# Fitting a minibinder to a Treponema denticola NlpC/P60 protein

The target is an NlpC/P60 domain-containing protein from Treponema denticola.

Target sequence: MNIQDLFKSIGDGGCLYLCYYYCACGFDFSYDKIIGAYEALLDYGNIKTNGYVLNGEAVIKQLGSNKKIIKGIPKEGEYIACYVYKDYTHFVVKNAATDKIIFNSMANSVCVIKGTEDKTRARYLE

Starting minibinder: MLSEEEKERLKAELRELIIQRGVSTPRQAIKLVRSFLAERGVDSVIDFFDFAKFAFGVVDELNQ

A model of the two together, with the target as the first chain:
Amino acid sequence: MNIQDLFKSIGDGGCLYLCYYYCACGFDFSYDKIIGAYEALLDYGNIKTNGYVLNGEAVIKQLGSNKKIIKGIPKEGEYIACYVYKDYTHFVVKNAATDKIIFNSMANSVCVIKGTEDKTRARYLE
Amino acid sequence: MLSEEEKERLKAELRELIIQRGVSTPRQAIKLVRSFLAERGVDSVIDFFDFAKFAFGVVDELNQ
Repeated sequence: MNIQDLFKSIGDGGCLYLCYYYCACGFDFSYDKIIGAYEALLDYGNIKTNGYVLNGEAVIKQLGSNKKIIKGIPKEGEYIACYVYKDYTHFVVKNAATDKIIFNSMANSVCVIKGTEDKTRARYLE
Repeated sequence: MLSEEEKERLKAELRELIIQRGVSTPRQAIKLVRSFLAERGVDSVIDFFDFAKFAFGVVDELNQ
């Protein structure tokens, strides 16, 4: 599955949803899980029609994970990084030990290319 | 999985179904999209979201 095309089909607010999905479920974008979760989240007002996440804890719960969202960057493992450029933001998943981006729904994101990571908005699942 | 020609045909059909059934909210729209695509054997995640976004747009248009 092409993640760039998936992001485009969800909408311009969908990067954080996909990051949460990746962290909770891995790189297995199951039809019933990603769509079922999105449908329920929309129904309860926890995600917008363009994919923008209103409640991250609701996303994790809807994906069937018992993990909690922890603010910060762990010593090792995956975390969700926020990149900022002017008024734009974009979320990616990084490896904390290597500082490398391991999941990015928008490869040409101006936030990643020209912006900087806002570490105060980093989060991970534990 | 769906070609662009198939998407155009199915989206036209979906628009008419939205109008016919009086679908007026995103909640109603996404449920209709799921059943609409399932009945036609479409199991693509990307196609689902593409059709959902289309349906949300139709609902917004009709509510104006």

Every structure and effect described here comes from a computer prediction of the interface, and none is measured.

## 1. What does K31R/D43F do to the starting design?

K31R/D43F is predicted to stabilize the complex and becomes the parent, the design that further replacements build on. In a binder loop, D43 only grazes the target's Y31, whereas F43 packs against it. In helix 2, K31 brushes the target's E39, and R31 finds no lasting partner. The new aromatic contact is the likelier source of the gain, though neither replacement is tested alone.

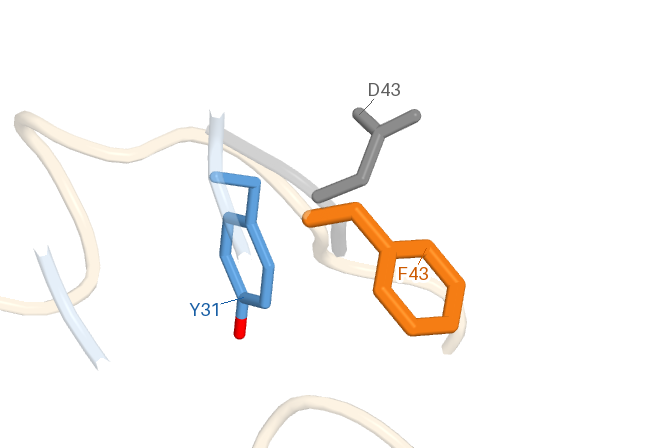
D43F beside the target's Y31, with the old side chain in gray, the new one in orange and target residues in blue. Here and below, any dashes link polar atoms that lie close in one sampled model; the text counts only contacts that most of the models share.

## 2. How does F48E/K53Y fare?

F48E/K53Y ranks far worse, and the parent stays. In helix 3, the parent's F48 rests on the target's I35 and E39, while K53 lies against target S9 and hydrogen-bonds to the K8 backbone. The variant cannot be placed reliably. Glutamate may clash in charge with E39, and tyrosine may fit lysine's site poorly.

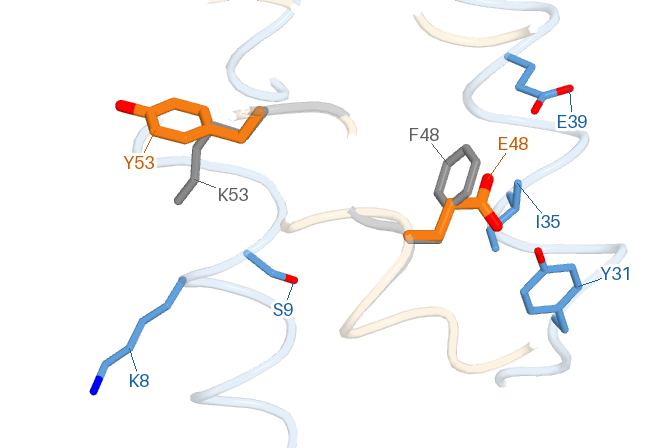
F48E/K53Y overlaid on the parent's pose, with target K8, S9, I35 and E39.

## 3. What happens with I30S/K53S?

The predicted effect is strongly negative, so I30S/K53S is dropped. In helix 2, I30 packs against the target's Y38, E39 and L42; serine trades all this for a hydrogen bond to E39. S53 bonds to the backbone of target S9 instead of K8, and the binder's F49 loses touch with target I35. The new hydrogen bonds apparently cannot repay the lost packing.

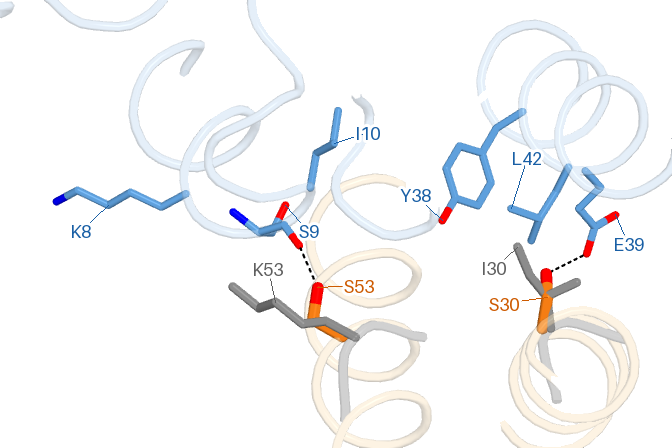
I30S/K53S with target K8, S9, Y38, E39 and L42.

## 4. Where does R34E/F49L lead?

R34E/F49L is predicted to destabilize the complex severely and is set aside. The parent's R34, in helix 2, forms salt bridges with the target's D32 and E39, while F49, in helix 3, nestles among target L6, S9, I10, I35 and Y38. Reversing the charge and shrinking the hydrophobic side chain could each explain why no convincing complex emerges.

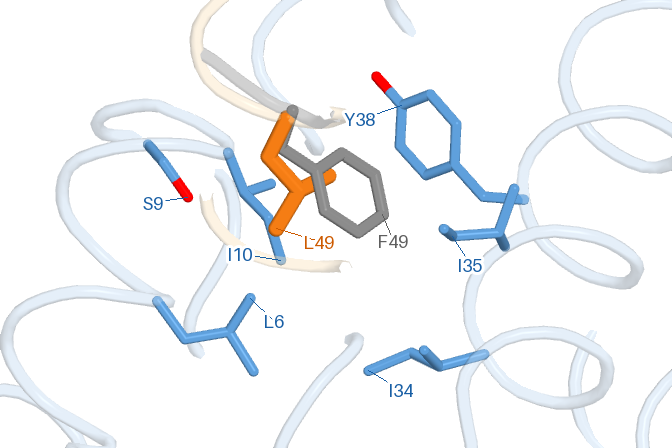
F49L overlaid on the parent's pose, among target L6, S9, I10, I35 and Y38.

## 5. Does I46V make a difference?

I46V ranks about level with the parent and is not kept. At this helix 3 position, both side chains touch the target's M1, D5 and L6, and the backbone of V46 adds a hydrogen bond to target S9. The extra carbon of isoleucine seems dispensable.

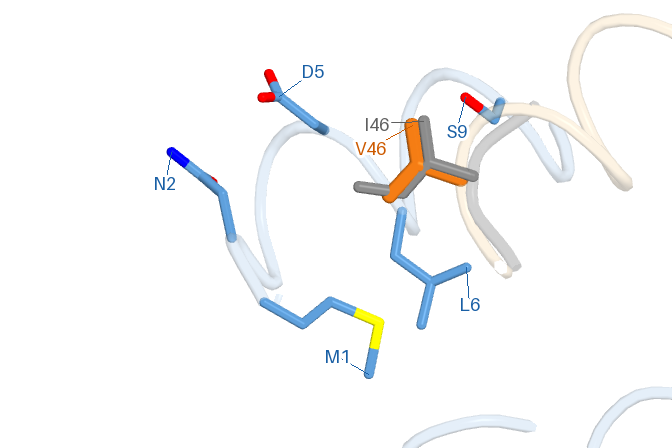
I46V with target M1, D5, L6 and S9.

## 6. What about R31P?

R31P is predicted to weaken binding sharply, leaving the parent in place. The binder's R31 has no steady partner on the target, so lost contacts do not explain the variant's uncertain placement. Proline lacks the backbone NH that a helix uses for hydrogen bonding, and it probably disrupts helix 2.

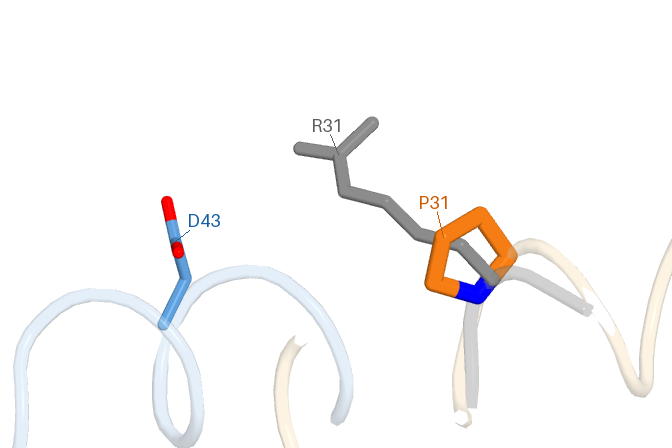
R31P overlaid on the parent's pose, near the target's D43.

## 7. What comes of D50N?

D50N leaves predicted binding essentially unchanged, and the parent keeps its aspartate. D50, in helix 3, skims the target's S9, and asparagine settles against it more fully. Neither the closer contact nor the loss of charge seems to matter much.

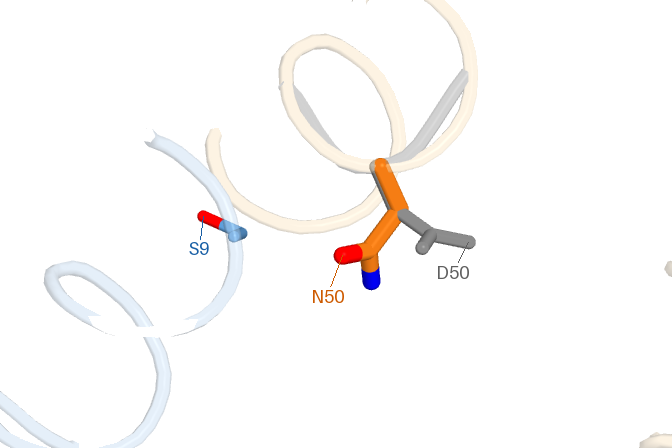
D50N beside target S9.

## 8. How does R34N compare?

R34N ranks much worse and is discarded. Arginine lies along the target's I35 and reaches the acidic D32 and E39, but with short, neutral asparagine the model finds no dependable arrangement. This lone replacement suggests that arginine's reach, its charge or both are important.

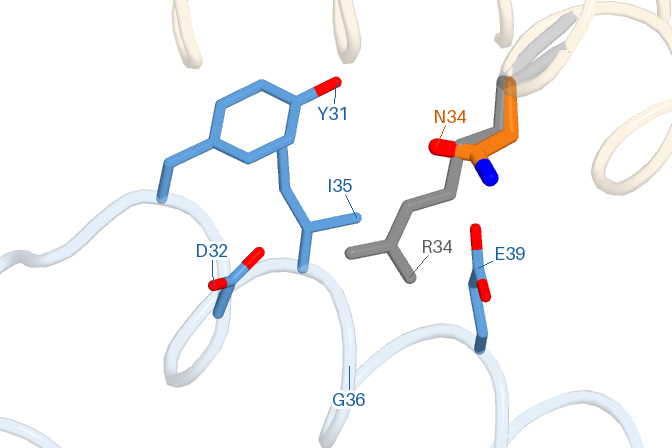
R34N overlaid on the parent's pose, with target D32, I35 and E39.

## 9. What is the effect of I30V/V45P?

I30V/V45P is predicted to strengthen binding and becomes the new parent. V30 keeps isoleucine's contacts with the target's E39 and L42 but gives up Y38. P45 sits against target M1, Y31 and I34, just as valine does. The contacts alone do not explain the gain. Position 45 opens helix 3, where proline is often comfortable and may stiffen the backbone, but either replacement could be responsible.

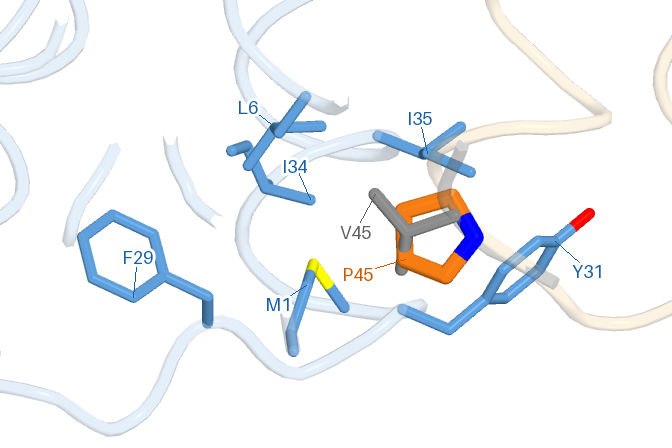
V45P with target M1, Y31, I34 and I35.

## 10. How does R27M/F49I turn out?

R27M/F49I is predicted to diminish binding greatly and goes no further. In helix 2, the parent's R27 forms a salt bridge with the target's D43, while F49 covers target L6, S9, I10 and Y38. The variant has no well-defined position. Methionine removes the charge and isoleucine removes the broad ring, and this step cannot separate their effects.

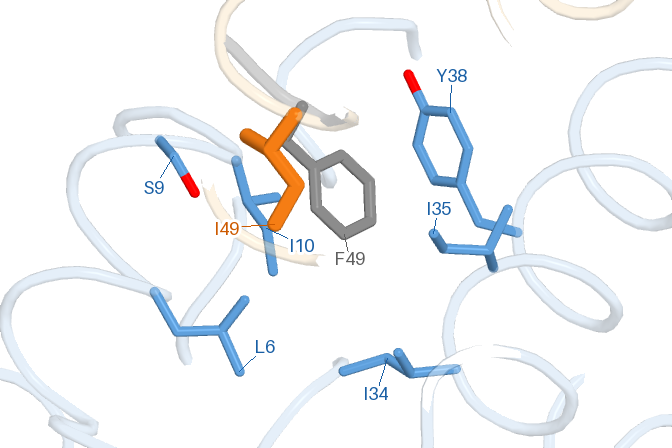
F49I overlaid on the parent's pose, among target L6, S9, I10 and Y38.

## 11. What does S44D/F48A bring?

With S44D/F48A, the predicted effect is heavily negative, and the parent stands. The loop residue S44 hardly meets the target's Y31, whereas F48 leans on target I35 and Y38. Alanine would leave that hydrophobic surface uncovered, a plausible reason for the unreliable docking, although the added aspartate may contribute.

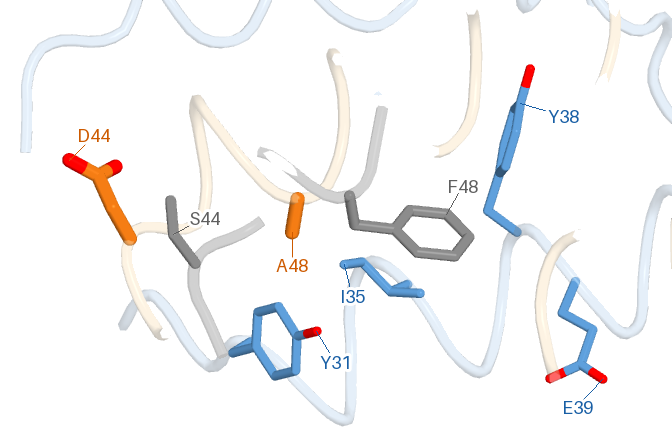
S44D/F48A with target Y31, I35 and Y38.

## 12. And V30P/P45H?

V30P/P45H ranks far below the parent and is rejected. V30 normally meets the target's E39 and L42, and P45 meets target M1, Y31 and I34, but the variant yields no trustworthy complex. Proline may distort helix 2, and the larger, more polar histidine may not suit the greasy site at 45.

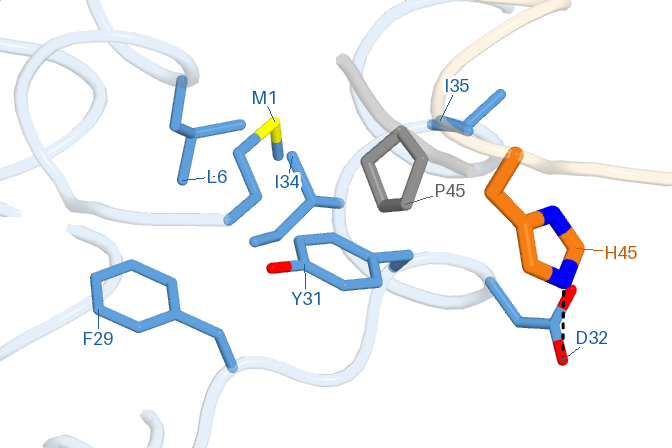
P45H with target M1, Y31, I34 and I35.

## 13. What follows from R34W/F48S?

A large destabilization of the complex is predicted, so R34W/F48S is not adopted. In the parent, R34 pairs with the target's E39 and touches I35, while F48 covers target I35 and Y38. Tryptophan cannot form a salt bridge and serine offers little hydrophobic surface, which may be why the binder's placement becomes uncertain.

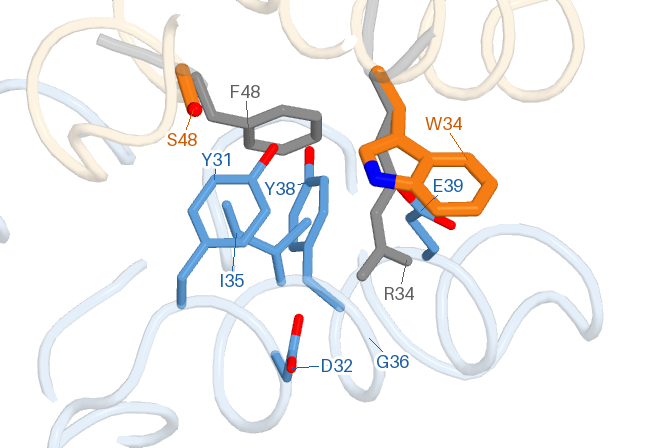
R34W/F48S overlaid on the parent's pose, with target I35, Y38 and E39.

## 14. How does the complex respond to F49D?

F49D is predicted to weaken binding drastically, and the parent is retained. It puts a small, charged group where the ring meets the target's L6, S9, I10 and Y38, and no clear binding mode remains. Burying a carboxylate in this largely hydrophobic patch would probably be costly.

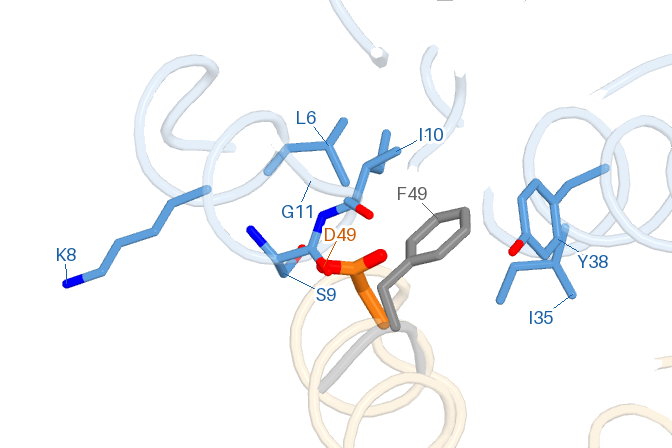
F49D overlaid on the parent's pose, among target L6, S9, I10 and Y38.

## 15. What does F49L do alone?

F49L also ranks far worse and is left behind. Leucine is hydrophobic, yet the model cannot confidently seat this variant against the target's L6, S9, I10 and Y38. The site seems to need phenylalanine's size and flat shape. Losing the ring could also be enough to account for steps 4 and 10.

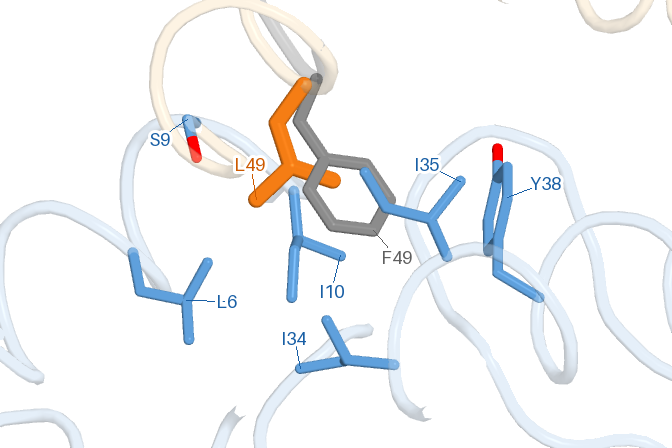
F49L overlaid on the parent's pose, with target L6, S9, I10 and Y38.

## 16. Where does F43M/F48V land?

F43M/F48V is predicted to diminish binding steeply, so the parent carries on. It removes the ring that meets the target's Y31 and the ring that meets target I35 and Y38, leaving the variant's position in doubt. Aliphatic side chains may cover these surfaces less well, though the two losses cannot be told apart.

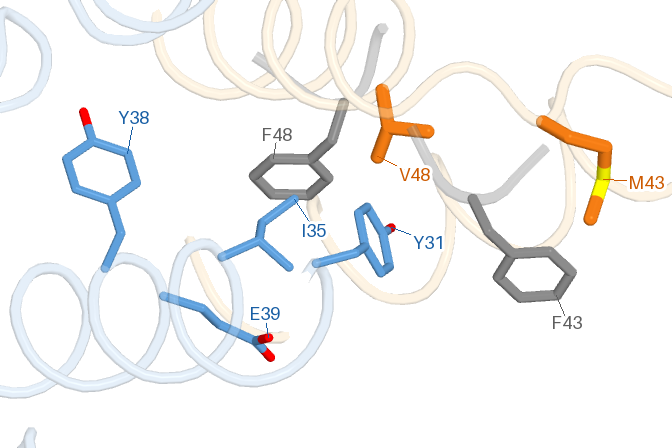
F43M/F48V with target Y31, I35 and Y38.

## 17. What does R27I change?

R27I is predicted to boost binding and is carried forward. Arginine's salt bridge to the target's D43 disappears, and isoleucine packs against both target E39 and D43. Meanwhile the binder's R31, one helical turn away, forms salt bridges with those same acids. The gain plausibly comes from this division of labor, with I27 supplying packing and R31 supplying charge.

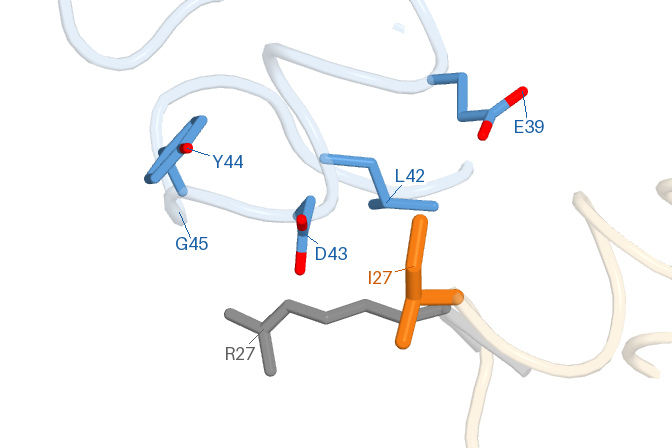
R27I with target E39, L42 and D43.

## What does this target want from a binder?

The best design carries R27I/I30V/K31R/D43F/V45P and ranks far better than the starting one.

Final sequence: MLSEEEKERLKAELRELIIQRGVSTPIQAVRLVRSFLAERGVFSPIDFFDFAKFAFGVVDELNQ

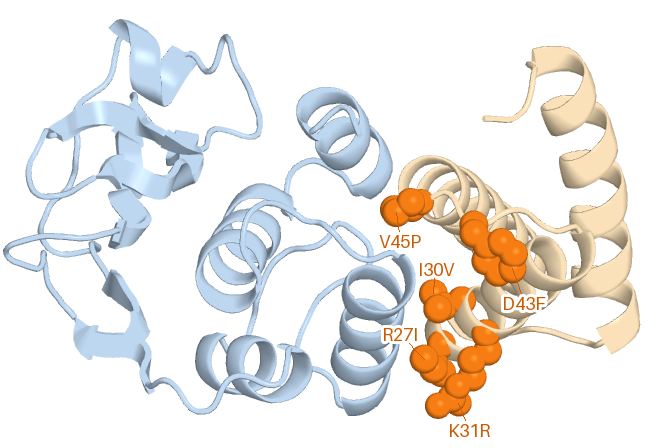
The final complex, with the target in pale blue, the binder in pale orange and side chains that differ from the start as orange spheres.

The predictions favor a hydrophobic face on helix 3, centered on F49 against the target's L6, S9, I10, I35 and Y38. Even leucine is a poor substitute there. F48 over target I35 and Y38 also looks worth keeping, although it is only ever replaced alongside another residue. F43 and P45 cover target Y31, and either isoleucine or valine serves at 46. K53 reaches the target backbone at K8 and S9, while P26 and F56 rest on target T49.

On helix 2, the predictions favor arginines at 31 and 34, facing the target's acidic E39 and D43, beside branched hydrophobic residues at 27 and 30. They disfavor proline within this helix, loss of the arginine at 34, and small or polar side chains in place of the phenylalanines at 48 and 49.